The target is the transcription and mRNA export factor SUS1 from Kickxellaceae.

Target sequence: MASETTGIREELLRRFIESGERERLQEILRSKLHTSGWQDRVKDKCQKTIHESDEAADKLTVDNIAEQVTPYARTIVPEDIKAEILEDIRAFIYRALPENDS

Starting minibinder sequence: VKIFFFLFYSNFGKMNEKEFEEVEKEIEKEVEEAEDDDGVSEEEKLEFIPEELLFQIFAAFFKKAANKAKKIAKEILKEIKKKKKKKKKKK

All structures and effects on binding described here come from computation, not from experiment.

## Position 50

What does P50A do in the binder's third helix? The variant is predicted to bind far better and becomes the current lead. Pro50 rested on target Tyr94 and Leu97; with alanine, the binder shifts and this position lies lightly against Leu86, Ile89, Arg90 and Ile93. Binder Glu51 loses its polar contacts, while Glu28 and Val31 reach target Arg9. Removing a helix-straining proline plausibly allows a better fit.

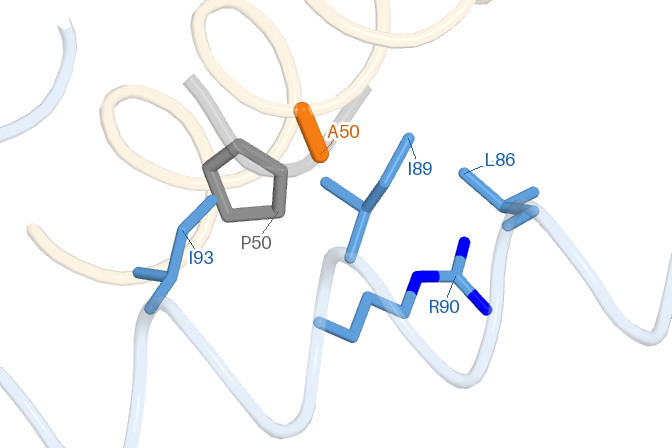
P50A near target Leu86, Ile89, Arg90 and Ile93 (blue), with the old binder overlaid on the new pose, the old side chain gray and the new one orange. Dashes in these pictures mark polar contacts in a single prediction; the text counts only contacts that most of the models share.

## Position 46

How does L46D fare? Predicted binding is essentially unchanged, so leucine stays. Aspartate lies against target Ile93 and Leu97 just as leucine did, suggesting that this spot does not demand a hydrophobic side chain.

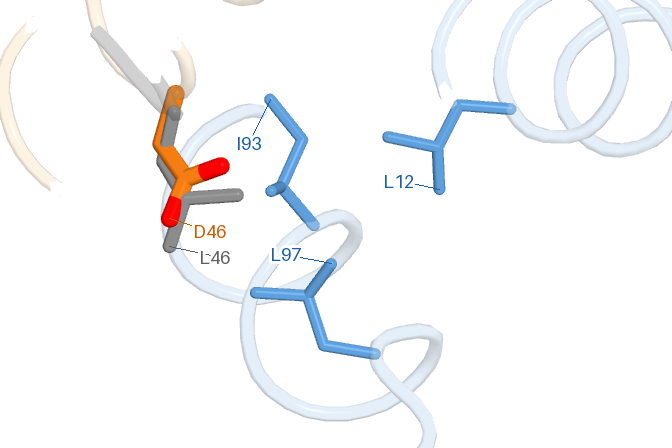
L46D beside target Leu12, Ile93 and Leu97.

## Positions 47, 58 and 74

What comes of E47Y+F58W+K74L? The variant draws level in the prediction and is set aside. Binder Tyr47 gives up a salt bridge to target Arg90. Trp58 keeps phenylalanine's contacts with target Leu29, Val77 and Lys82, and Leu74 still meets target Val62. A larger ring seems to fit at 58, though gains and losses could cancel.

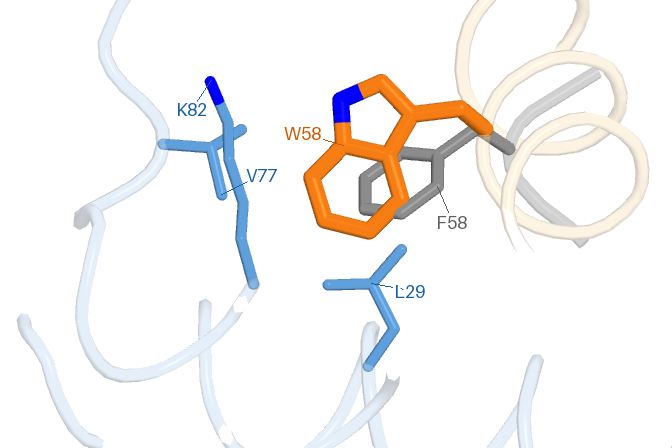
F58W among target Leu29, Val77 and Lys82.

## Positions 9, 36 and 53

Does Y9L+D36E+L53M change anything? It is predicted to bind about as well as the current lead, which stands. Binder Met53 adds target Leu12 to the hydrophobic patch that leucine covered. Meanwhile, Leu9 only grazes target Lys82, binder Glu28 loses target Arg9, and position 36 still has no lasting partner.

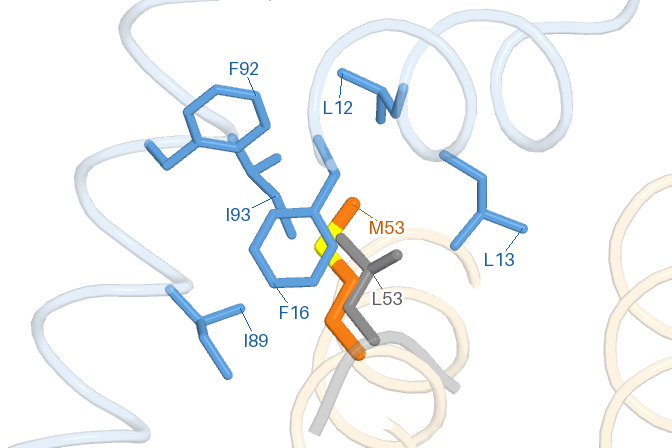
L53M with target Leu12, Leu13, Phe16, Ile89, Phe92 and Ile93.

## Positions 35, 53 and 80

What about E35M+L53M+I80Y? This variant comes out ahead in the prediction, and all three substitutions carry forward. Binder Met35 trades a hydrogen bond to the backbone of target Ile8 for packing against Arg9. Flexible Met53 extends to target Leu12 and Phe92, while the larger Tyr80 reaches beyond target Ile50 to Ala57 and Leu60. Broader packing may explain the gain, but no single substitution can claim it.

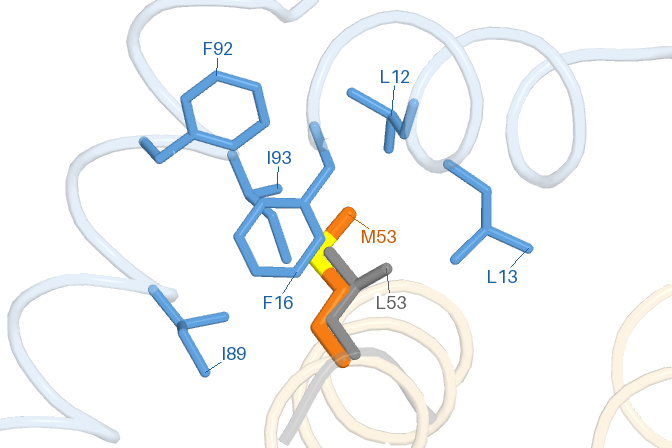
L53M facing target Leu12, Leu13, Phe16, Ile89, Phe92 and Ile93.

## Position 69

What is the effect of A69T? The prediction hardly moves, and alanine is retained. Binder Ala69 only brushed target Val42, Val69, Thr70 and Ala73. Threonine sits more firmly against the valines, so there appears to be room for it but little to gain.

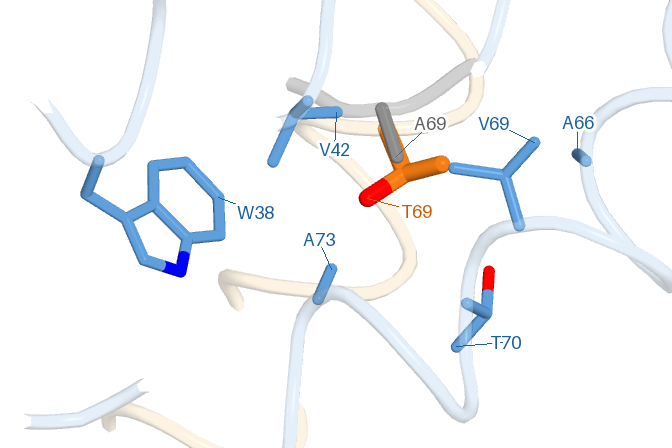
A69T near target Val42, Val69, Thr70 and Ala73.

## Positions 28, 73 and 80

How does E28K+A73V+Y80H compare? It roughly ties with the current lead in the prediction and is not kept. Binder Val73 adds target Cys46, Val62, Ala66 and Val69 to alanine's contact with Ile65, but the smaller His80 lets go of target Ala57 and Leu60. These effects may offset each other. Position 28 only skims target Arg9 with either charge.

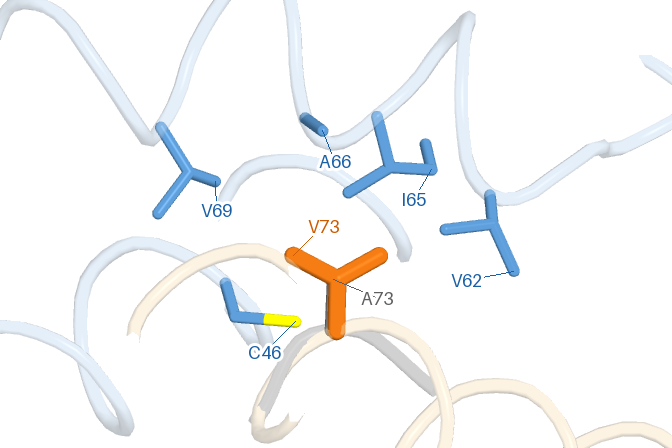
A73V among target Cys46, Val62, Ile65, Ala66 and Val69.

## Positions 31, 54 and 61

Where does V31P+L54Y+F61W land? Predicted binding is about the same, leaving the current lead in place. Binder Pro31 loosens contact with target Arg9, and Tyr54 keeps target Leu86 but loses Ile85 and Ile89. Trp61 still covers target Leu29, Leu33, Trp38 and Val77. A new salt bridge from binder Glu17 to target Arg74 may help compensate for the losses.

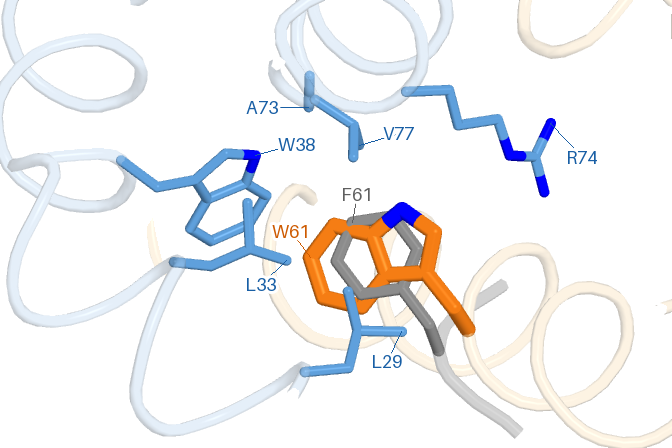
F61W against target Leu29, Leu33, Trp38 and Val77.

## Positions 36, 47 and 76

What follows from D36E+E47D+I76V? The variant is predicted to bind neither better nor worse and is dropped. The longer binder Glu36 reaches target Thr6, while the shorter Asp47 loses the salt bridge to target Arg90. Val76 preserves isoleucine's contacts with target Cys46, Gln47 and Ile50 and adds Lys43, consistent with a conservative exchange.

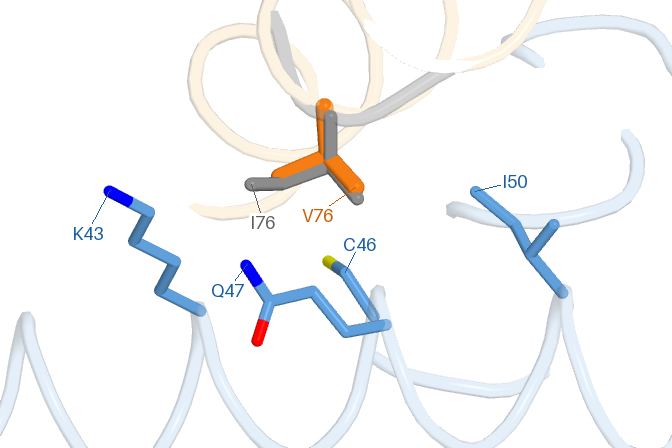
I76V beside target Lys43, Cys46, Gln47 and Ile50.

## Positions 47, 53 and 54

How does the interface respond to E47F+M53F+L54R? The prediction stays level, so the current lead remains. Binder Phe47 cannot form the salt bridge to target Arg90, and Phe53 loses target Phe92 and Ile93. Arg54 maintains packing with target Ile85, Leu86 and Ile89 and hydrogen-bonds to the backbone of Lys82. Its hydrocarbon stem probably stands in for leucine.

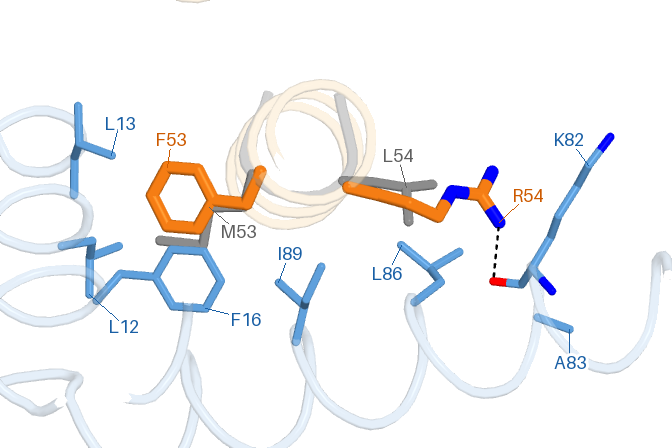
M53F+L54R with target Leu12, Leu13, Phe16, Lys82, Leu86 and Ile89.

## Positions 14, 49 and 58

What happens with K14I+I49R+F58A? It comes out far behind in the prediction and is discarded. Binder Arg49 loses isoleucine's packing against target Arg9 and Leu12, perhaps through charge repulsion. Ala58 lacks the ring that met target Leu29, Val77 and Lys82, and Ile14 merely grazes target Arg74. The binder shifts, and its Val31, Glu32 and Met35 part from target Arg9. Positions 49 and 58 are the likely causes, though their shares cannot be separated.

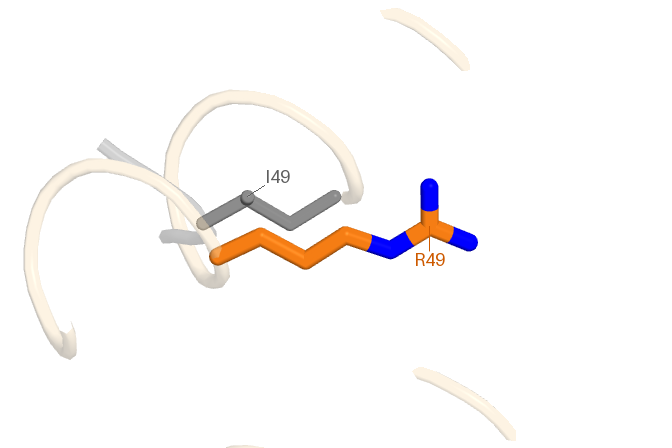
I49R with the old binder overlaid on the new pose and no target residue near enough to draw.

## Positions 7, 54 and 72

Does L7P+L54A+I72L make a difference? Predicted binding holds steady, and the variant is not adopted. Binder position 7 has no lasting target contact either way. Ala54 retains only faint contact with target Leu86 and Ile89, while Leu72 keeps target Val42 but loses Gln39 and Lys43. The contacts do not explain why this thinner packing is tolerated.

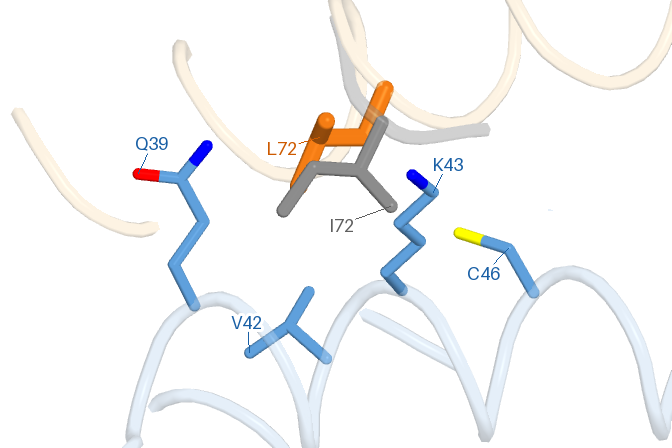
I72L near target Gln39, Val42, Lys43 and Cys46.

## Positions 47, 51 and 53

What does E47D+E51Y+M53A bring? It finishes about even in the prediction, so nothing carries forward. Binder Ala53 keeps only target Phe16 and Ile89 from methionine's broad patch. Tyr51 finds target Leu86, where glutamate had no stable partner, possibly making up the difference. This time Asp47 preserves the salt bridge to target Arg90.

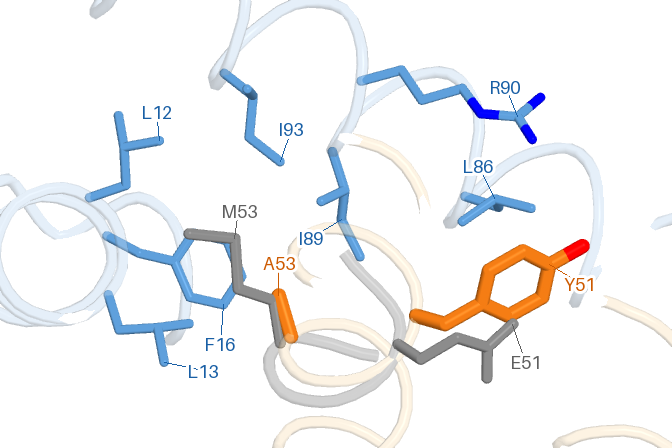
E51Y+M53A with target Leu12, Phe16, Leu86, Ile89 and Ile93.

## Positions 13, 32 and 62

How does G13P+E32K+F62H turn out? It is predicted to bind better and takes over as the current lead. In a binder loop, Pro13 settles against target Pro71, Arg74 and Thr75, which glycine only brushed, and makes a backbone hydrogen bond to Arg74. Binder His62 keeps phenylalanine's contacts with that arginine and adds a hydrogen bond.

Binder Lys32 replaces a salt bridge to target Arg9 with packing between like charges, but binder Glu28 picks up the bridge. A stiffer loop and more bonding around target Arg74 could explain the gain, although the substitutions are only tested together.

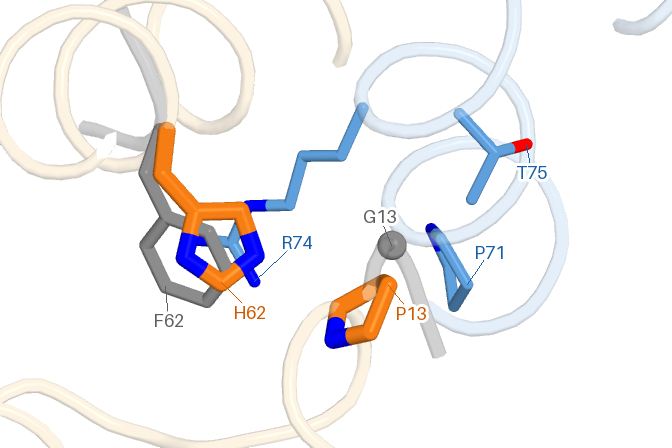
G13P+F62H around target Pro71, Arg74 and Thr75.

## Position 58

What does F58L do? The variant is predicted to bind worse, so phenylalanine stays. Its ring lay against target Leu29, Val77, Lys82 and Ile85, whereas leucine scarcely reaches Leu29 and Lys82. Hydrophobicity alone seems insufficient here. A need for aromatic bulk also fits the level result with tryptophan and the large drop with alanine, though both came with other substitutions.

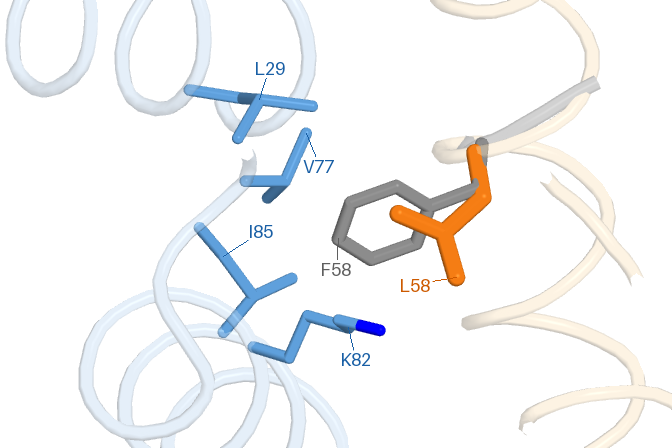
F58L among target Leu29, Val77, Lys82 and Ile85.

## Positions 65, 76 and 88

Where does A65I+I76V+K88F stand? It comes out behind in the prediction and is not kept. Binder Ile65 spreads from target Trp38 to Ala73 and Arg74, while binder Pro13 loses its hydrogen bond to that arginine. Val76 adds target Lys43, and position 88 stays free of stable contacts. Since I76V appeared earlier in a neutral variant, suspicion falls on A65I.

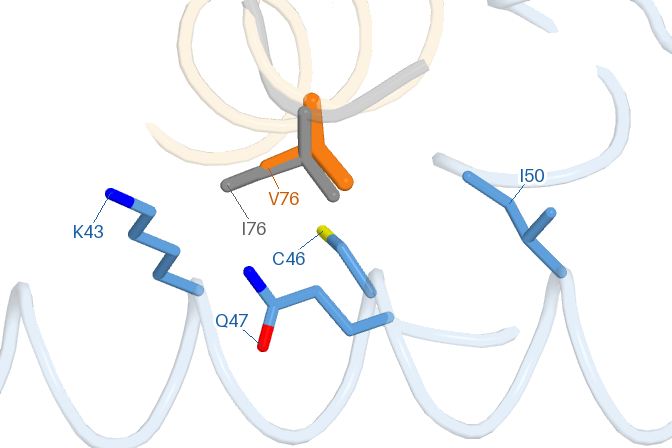
I76V alongside target Lys43, Cys46, Gln47 and Ile50.

## Position 65

And A65I by itself? It too is predicted to bind worse, so this substitution suffices for a loss and alanine stays. Isoleucine again adds target Ala73 and Arg74, but binder Phe61 loses target Trp38, Met53 loses target Phe92, and Val31 loses target Arg9. The branched side chain may act as a wedge, gaining local contacts while disturbing the wider fit.

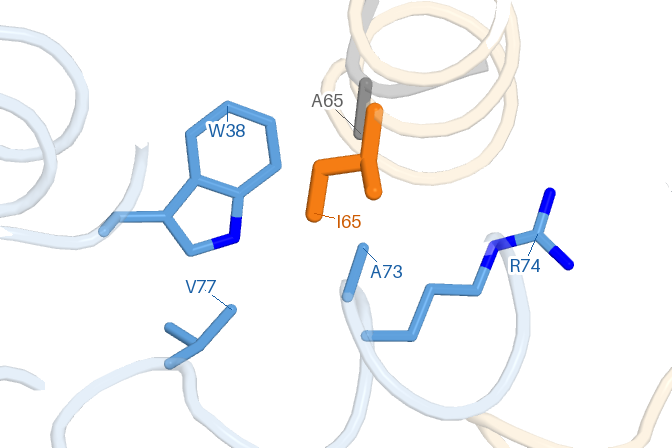
A65I beside target Trp38, Ala73, Arg74 and Val77.

## What the predictions favor

The best design carries G13P+E32K+E35M+P50A+L53M+F62H+I80Y and is predicted to bind far better than the start, with a confidently modelled interface.

Final sequence: VKIFFFLFYSNFPKMNEKEFEEVEKEIEKEVKEAMDDDGVSEEEKLEFIAEEMLFQIFAAFHKKAANKAKKIAKEILKEYKKKKKKKKKKK

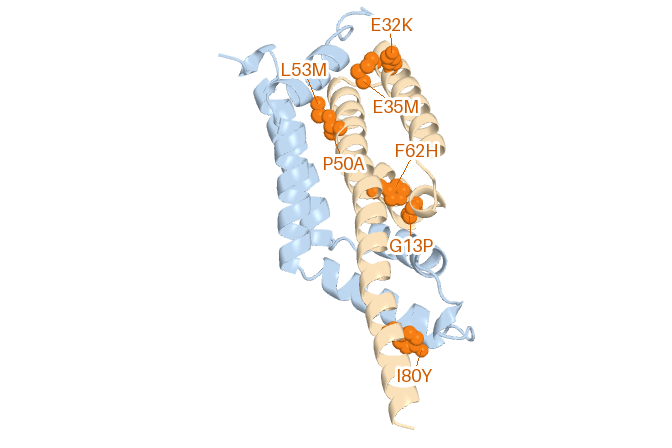
The final complex, with the target pale blue, the binder pale orange and side chains that differ from the start as orange spheres.

The predictions favor a long binder helix with a mostly hydrophobic face. Its Ile49 and Met53 cover the patch around target Leu12, Ile57 meets target Phe16 and Leu25, and aromatic rings at 58 and 61 lie against target Leu29 and Val77. Farther along, binder Ile76, Leu77 and Tyr80 cover the surface from target Cys46 to Val62. Small side chains matter too: alanine is preferred over proline at 50 and over isoleucine at 65.

Around this core, the favored design engages target Arg74 through Pro13 and a hydrogen-bonding His62, and target Arg9 through acidic Glu28 and Glu52 and nonpolar Val31 and Met35. Binder positions 46, 47, 53, 54 and 69 appear tolerant, though mostly in combined variants. The predictions argue against proline at 50, branched bulk at 65 and loss of the ring at 58, and they suggest caution with a positive charge at 49.